# Side-chain changes in a nanobody modelled against an Icd-like protein

Target, the host cell division inhibitor Icd-like protein of Enterobacteriaceae (possibly a single domain of it): MYKTNSIWEQRKPGVNQKSFLVVGYAVNKRGLTKHAETTVTAADQKEAITRAAADLRWQGLTYFKALKVFEV

Starting binder, a 121-residue nanobody: EVQLVESGGGVVQPGGSLRLSCAASGFTFSDLTLYWYRQAAGIERELIASITREGFTKYVDSVKGRFTISRDNSENTMYLQMNSLRAEDTGLYYCAAVRVDEETFELTRYWGQGTLVTVSS

Predicted structure:
């Protein structure tokens, strides 16, 4: 845990983060394509899509294809 | 149409607890992604908790471990249990709901009017 009080720590992701609802399709454990959505924090839409895919994989949904991203 | 009404706000001492409710009427509650926001005076509204249609929850760090979001689809109600309250939790608390049309991917957002929480000695 490299945590010292420095100027760059004050500008870490928490200061510039937004909340996004990312919506699309993913494949469940049975191999079926299902509507999938999750809310993530990210600096922009590209990061939001990456984080959404990781979050959905944790929930057992793979091969996520993002179709829409909404700031919430 | 969906209407959202918050209740349960009030005045509480630091370290105390409150339970907020968000009652929904109209549309199919189980299709909604649900959120709690709060707004302190002079500050932008902050998303603090979310709960998916499947019941997965997320929290901002400042409330994690102290607040619990939950939903009861049979009662068309979402809750926020707030424990270990602090002065900085003071603010107007809003519930919000989002529905995304699965065919068009159009988003519809609904807001409650808010319930006031004051944490004061």
């Amino acid at each position: 845990m490299y945590k010292t009080n420095s100027i760059w720590e004050q500008r870490k992701p928490g200061v510039n983060q937004k909340s996004f609802l990312v919506v699309g399709y993913a494949v469940n454990k049975r191999g079926l394509t299902k509507h999938a959505e999750t809310t993530v924090t990210a600096a922009d839409q590209k990061e939001a899509i990456t984080r959404a895919a990781a979050d959905l994989r944790w929930q057992g949904l793979t091969y996520f294809k993002a179709l829409k991203v909404f700031e919430v | 149409e969906v209407q959202l009404v918050e209740s349960g706000g009030g005045v509480v001492q630091p370290g105390g607890s409150l339970r907020l409710s968000c009652a929904a009427s109209g549309f199919t509650f189980s299709d909604l992604t649900l959120y709690w926001y709060r707004q302190a005076a002079g500050i932008e509204r902050e998303l603090i908790a979310s709960i998916t249609r499947e019941g997965f929850t997320k929290y901002v760090d400042s409330v994690k471990g102290r607040f619990t979001i939950s939903r009861d689809n049979s009662e068309n109600t979402m809750y926020l249990q707030m424990n270990s309250l602090r002065a900085e939790d003071t603010g107007l608390y809003y519930c919000a709901a989002v529905r995304v049309d699965e065919e068009t991917f159009e988003l519809t957002r609904y807001w409650g009017q808010g319930t006031l929480v004051t944490v004061s000695s």

The site lay mainly on the target's strands, with a polar stretch from H35 to T39 and a largely hydrophobic surface including L21, V23, Y25, L67 and F70. Target V72 and the helix residues D55 and Q59 extended it. Numbering runs sequentially along each chain and follows no antibody scheme.

All structures and binding outcomes here were computed, and none was measured. Each variant was made from and compared with the template, the best design up to that point.

## CDR3 and CDR2 at target F70 and the helix

L107A shortened a CDR3 leucine that rested on target F70. Relative to the template, the change was predicted to leave complex formation about the same, and it was not kept. Alanine still reached F70 in a shifted pose, where binder V98 met target L21 and binder R109 lost its hydrogen bond to the target E71 backbone. These differences may have offset each other.

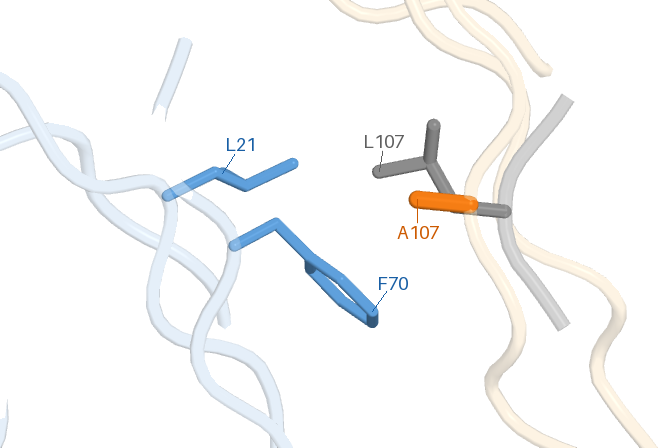
L107A near target L21 and F70, with the old side chain in gray, the new one in orange and target residues in blue. Dashes in these pictures mark polar contacts in a single prediction; the description keeps to bonds found in a majority of the models.

K58R replaced a CDR2 lysine that hydrogen-bonded to target T38 and the T39 backbone and formed a salt bridge with target D55. Upon this change, the modelled complex formed less readily, so lysine stayed. Arginine kept the backbone bond and salt bridge and lay against D55, but lost the T38 bond. With charge conserved, its bulkier guanidinium group may have fitted poorly between strand and helix.

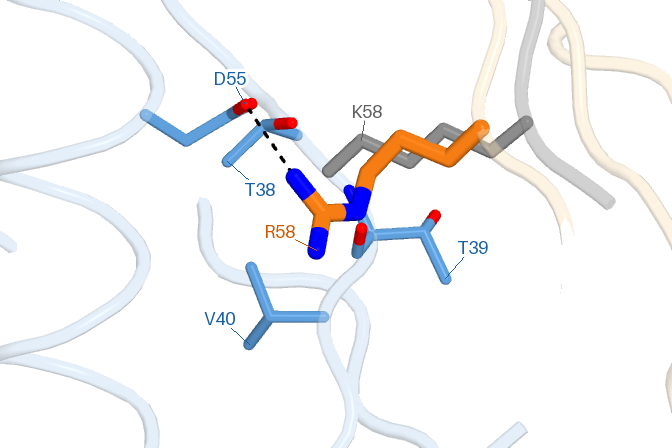
K58R near target T38, T39, V40 and D55.

L107V put a shorter, branched residue in place of the leucine on target F70. Under this change, predicted binding was essentially unaffected, and the template stood. Valine kept the contact, while binder R109 gained one with F70 and binder V100 lost its own. The target ring apparently accepted nonpolar partners of several sizes.

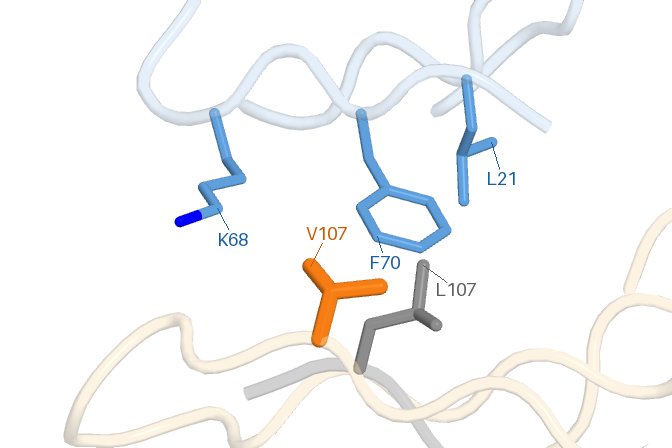
L107V near target L21, K68 and F70.

F56Y added a hydroxyl to the CDR2 ring lying against target Q59, and L107M, made with it, replaced the leucine on target F70. Relative to the template, the pair was predicted to favor complex formation, and both were carried forward. Each residue kept its partner, although binder V100 left F70. Tyrosine may suit a polar neighbor, and flexible methionine may adapt well to an aromatic ring, but this variant did not separate their effects.

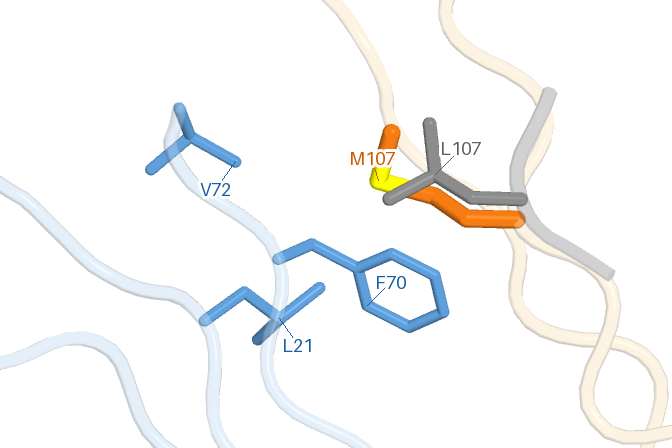
L107M near target L21, F70 and V72.

## CDR1 and CDR3 across the strands

Y35Q and F105N exchanged two aromatic residues for amides. In CDR1, Y35 had hydrogen-bonded to target T39 and packed against T39 and V72; in CDR3, F105 had covered target V23, Y25, L67 and K68. Upon these changes, the complex was predicted to form far less readily, and both were discarded. The variant could not be placed reliably on the target, so its contacts were unknown. Loss of aromatic surface at either position was a plausible cause.

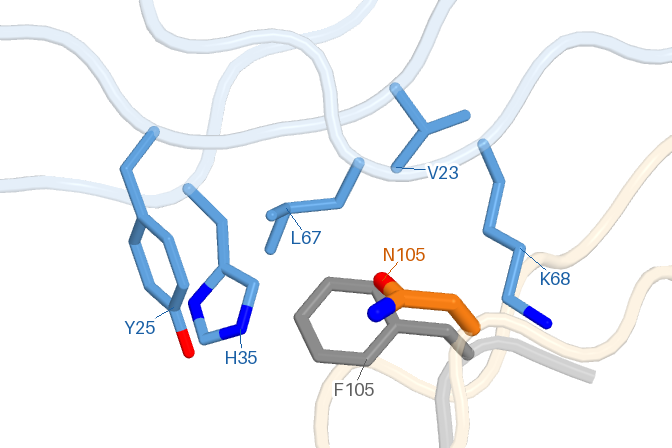
F105N, with the variant laid onto the earlier design's pose, near target V23, Y25, H35, L67 and K68.

L32H altered a CDR1 residue that made no consistent contact with the target. Under this change, predicted binding was better, and the variant became the template. Histidine had no regular partner either, but binder framework residue L47 now met target S19, and binder V100 regained target F70. The effect was probably indirect, perhaps through the way CDR1 settled.

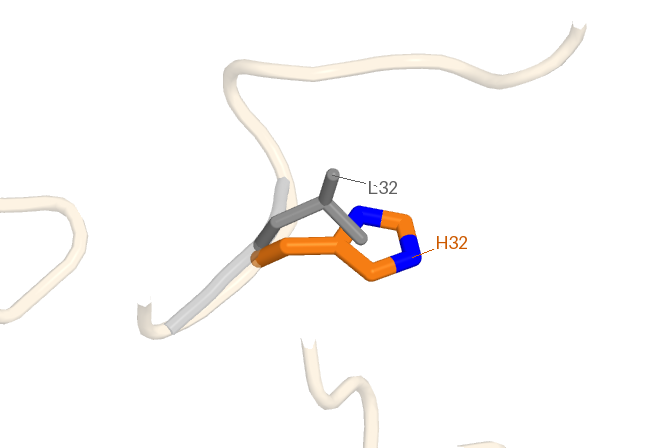
L32H, with the old binder laid onto the new pose and no target residue close enough to draw.

T33V removed the CDR1 hydroxyl that hydrogen-bonded to target E37, while F105I replaced the ring spanning target V23, Y25, L67 and K68. Relative to the template, the pair seemed to leave modelled complex formation unaffected and was not adopted. Binder V33 only grazed target E37 and T39, and I105 retained just L67 and K68. The binder also shifted, and its R53 formed a salt bridge with target E37 that may have compensated for these losses.

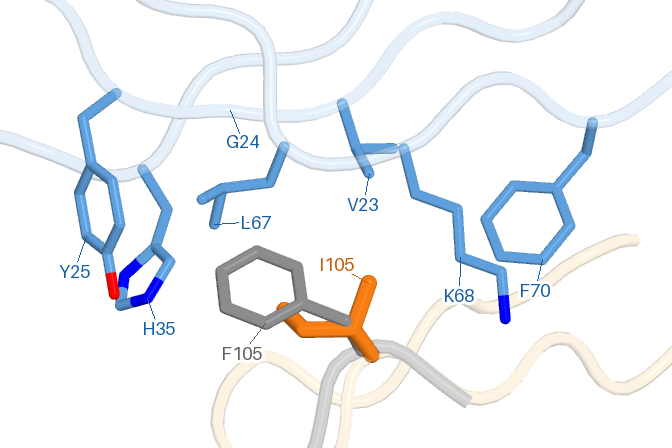
F105I near target V23, G24, Y25, H35, L67, K68 and F70.

T104Y and T108I replaced two CDR3 threonines, neither in stable contact with the target. Upon these changes, the modelled complex formed less readily, and the threonines were retained. The new residues did not engage the target either, so contacts did not explain the result.

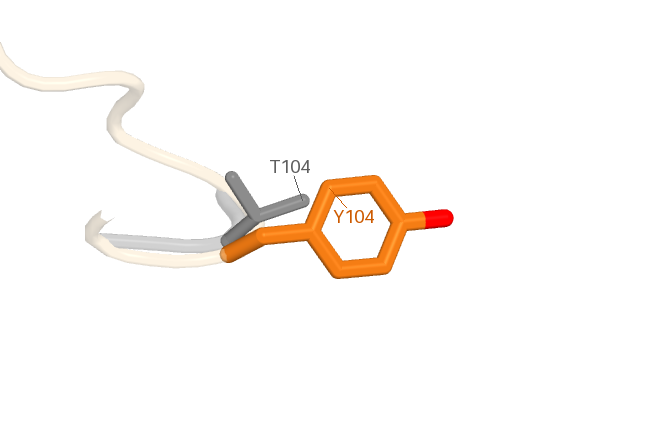
T104Y, with no target residue close enough to draw.

## Around target T39 and V72

Y35Q, now made alone, replaced the tyrosine that hydrogen-bonded to target T39 and lay against T39 and V72. Under this change, predicted binding was far worse, and it was rejected. Again, no reliable arrangement of the complex emerged. Glutamine can form hydrogen bonds but probably lacked the ring's reach and packing surface. This change could account for the earlier double variant's outcome, leaving the effect of F105N unresolved.

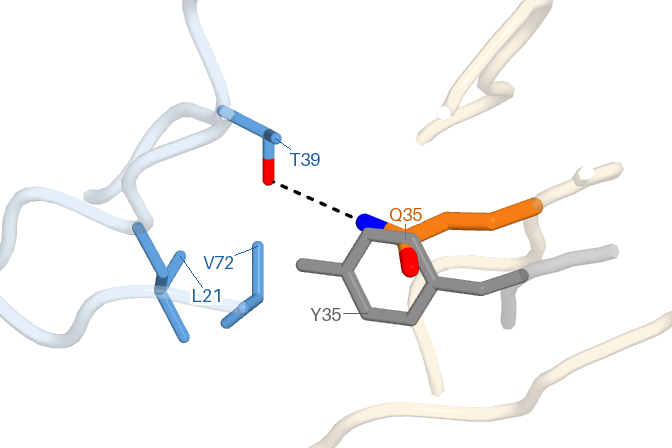
Y35Q near target L21, T39 and V72.

K58S shortened the lysine that linked target T38, T39 and D55. Relative to the template, it was predicted to make little difference to complex formation, and lysine was kept. The binder moved, and serine made only slight contact with T39. The lysine's polar bonds thus appeared dispensable, suggesting that arginine's penalty arose more from its bulk than from the missing T38 bond.

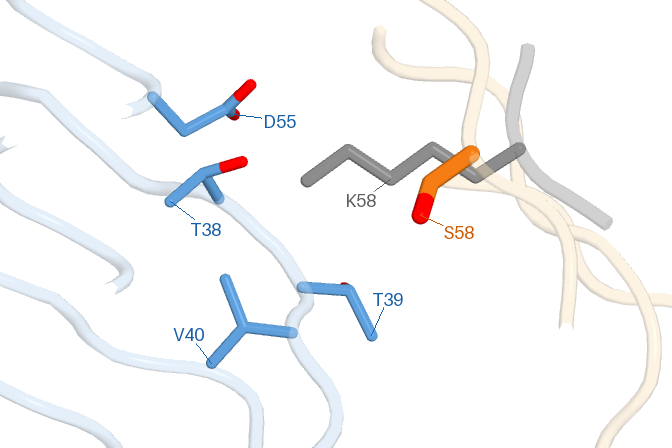
K58S near target T38, T39, V40 and D55.

Y35F removed only the hydroxyl from the tyrosine facing target T39 and V72. Upon this change, the complex was predicted to form less readily, and the template stood. Phenylalanine merely brushed T39, with neither the hydrogen bond nor the V72 contact. The hydroxyl may therefore have held the ring in position for packing.

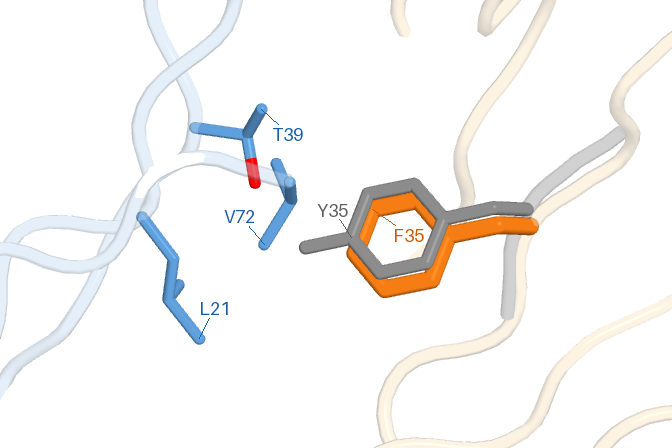
Y35F near target L21, T39 and V72.

Y35S kept a hydroxyl but removed the ring that lay against target T39 and V72. Under this change, computed binding was far worse, and serine was not kept. It found no lasting target contact, and in the altered pose binder T33 lost its bond to target E37, although binder M107 reached V72. A hydroxyl so close to the backbone apparently could not stand in for that of tyrosine.

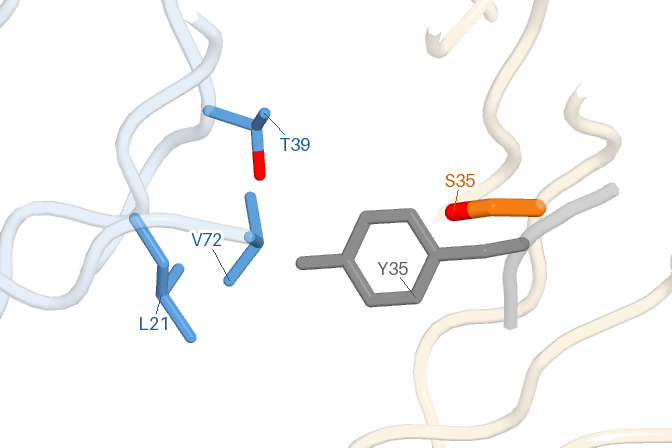
Y35S near target L21, T39 and V72.

V98F enlarged a CDR3 residue in marginal contact with target L21. Relative to the template, it was predicted to disfavor complex formation, so valine stayed. The new ring packed against target V72, binder M107 gained target L21 and V72, and binder R109 hydrogen-bonded to the target E71 backbone, while binder L47 lost target S19. Despite the added contacts, the ring may have crowded this part of the interface.

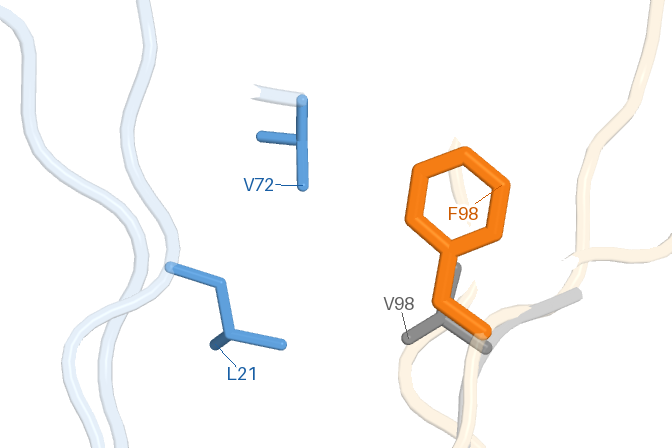
V98F near target L21 and V72.

## CDR2 and the residues facing the polar strand

T52S removed a methyl group from a CDR2 residue with no persistent target contact. Upon this change, the modelled complex formed more readily, and the variant became the template. Serine likewise had no regular partner, and the contacts offered no explanation for the gain.

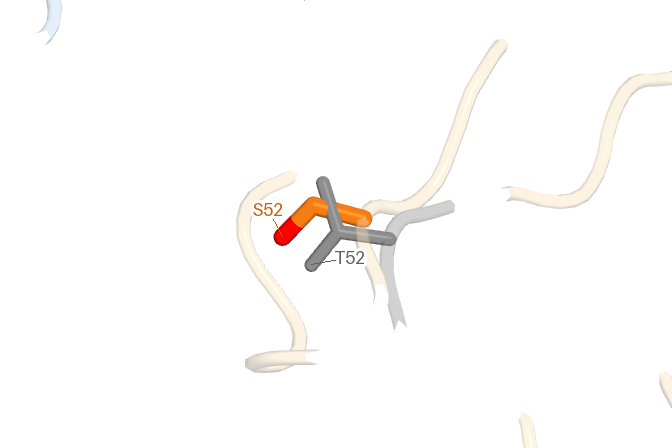
T52S, with no target residue close enough to draw.

Y56F restored phenylalanine where tyrosine lay against target Q59. Under this change, predicted binding was about the same, and tyrosine remained in the template. The ring still met Q59, so the hydroxyl seemed to contribute little. This pointed to L107M as the likelier source of the earlier paired gain, although the template had changed since then.

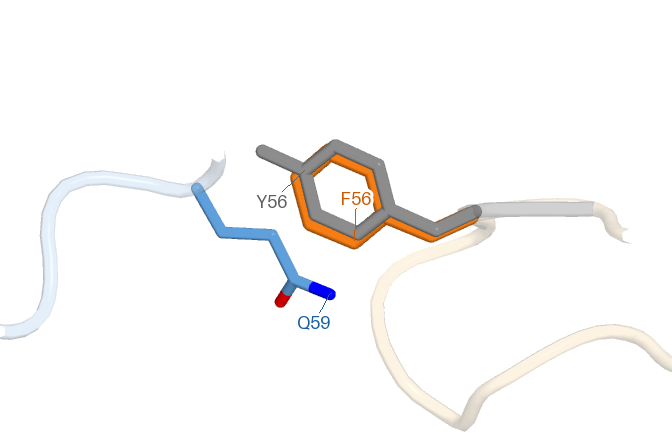
Y56F near target Q59.

V98S and E102N changed two CDR3 residues, the first just reaching target L21 and the second resting on target H35. Relative to the template, the pair was predicted to strongly disfavor complex formation and was discarded. Binder S98 still grazed L21, and N102 kept the H35 contact and added a backbone hydrogen bond to it. However, binder Y35 lost both its bond to and its packing against target T39. That disturbance may explain the decline, which could not be assigned to either change alone.

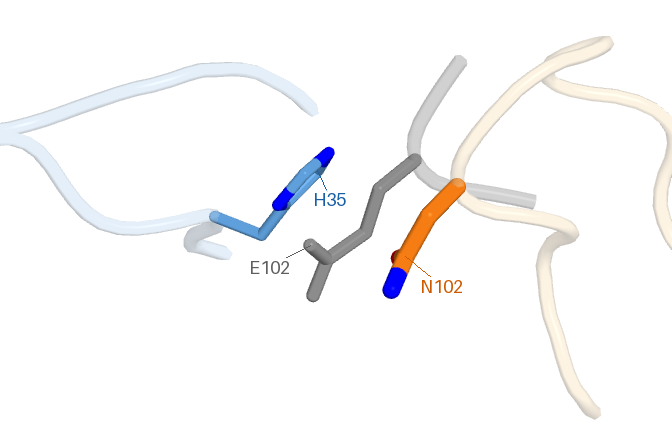
E102N near target H35.

S50I enlarged a CDR2 serine that sat against target T39. Upon this change, the complex was predicted to form less readily, and serine was retained. Isoleucine contacted target W8 as well as T39, but binder Y35 lost target V72. The branched side chain may have interfered with the tyrosine's placement.

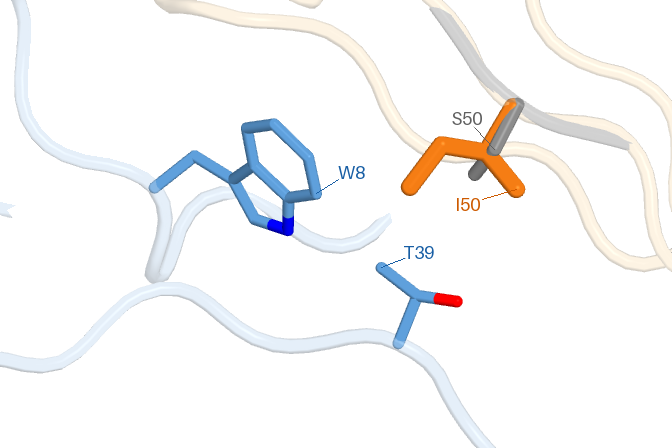
S50I, with the old binder laid onto the new pose, near target W8 and T39.

Y35I substituted an aliphatic residue for the tyrosine on target T39 and V72. Under this change, predicted binding was worse, and it was not adopted. Isoleucine made no sustained target contact; binder S50 gained a hydrogen bond to T39, and binder K58 lost its bond to target T38. Like phenylalanine, isoleucine cost less than glutamine or serine, suggesting that nonpolar bulk preserved part of the tyrosine's role, perhaps by supporting nearby binder residues.

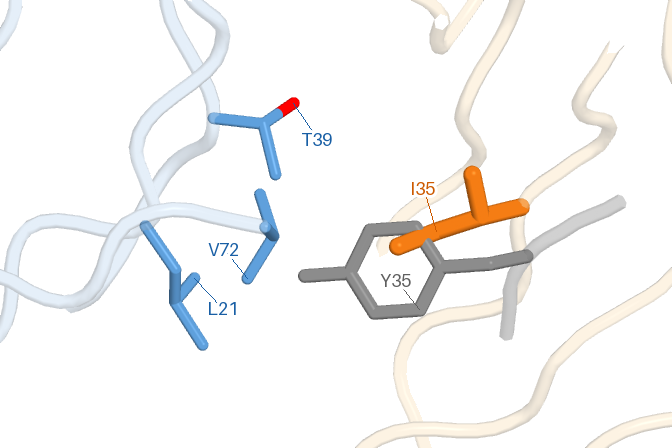
Y35I near target L21, T39 and V72.

## The whole interface

The best design carried L32H, T52S, F56Y and L107M. Its predicted binding was far better than that of the starting nanobody, and its interface was modelled with confidence.

Final sequence: EVQLVESGGGVVQPGGSLRLSCAASGFTFSDHTLYWYRQAAGIERELIASISREGYTKYVDSVKGRFTISRDNSENTMYLQMNSLRAEDTGLYYCAAVRVDEETFEMTRYWGQGTLVTVSS

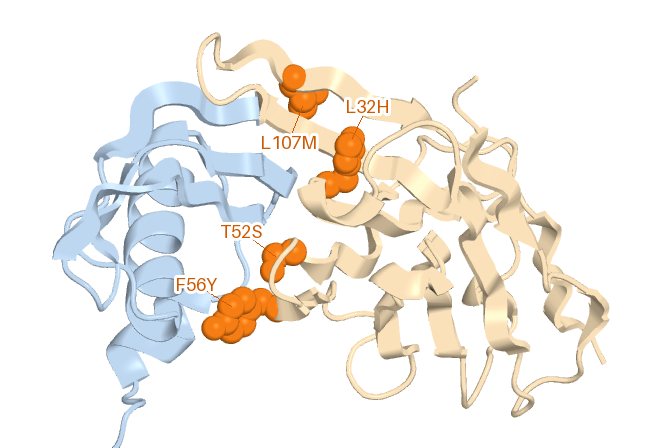
The whole final complex, with the target in pale blue, the binder in pale orange and side chains that differ from the start as orange spheres.

The predictions most clearly favored tyrosine at binder position 35, with its ring against target T39 and V72 and a hydrogen bond to T39. Every replacement fared worse, especially the polar ones. They also favored serine over isoleucine at binder position 50 and valine over phenylalanine at 98, even though the larger residues added contacts. Binder H32 and S52 were preferred without consistently touching the target.

On the hydrophobic surface, binder V100, F105 and M107 covered the region around target V23 and F70, while framework residues Y37 and L47 met target V72. Binder position 107 accepted several nonpolar residues, with methionine possibly the best, and either aromatic residue tried at 56 served against target Q59. The polar bonds of binder T33 and K58 could be lost in variants that shifted pose, although arginine at 58 was disfavored. Overall, the predictions favored keeping binder Y35 undisturbed, retaining nonpolar CDR3 contacts, and avoiding extra bulk at 50, 58 and 98, as well as the pairs V98S with E102N and T104Y with T108I.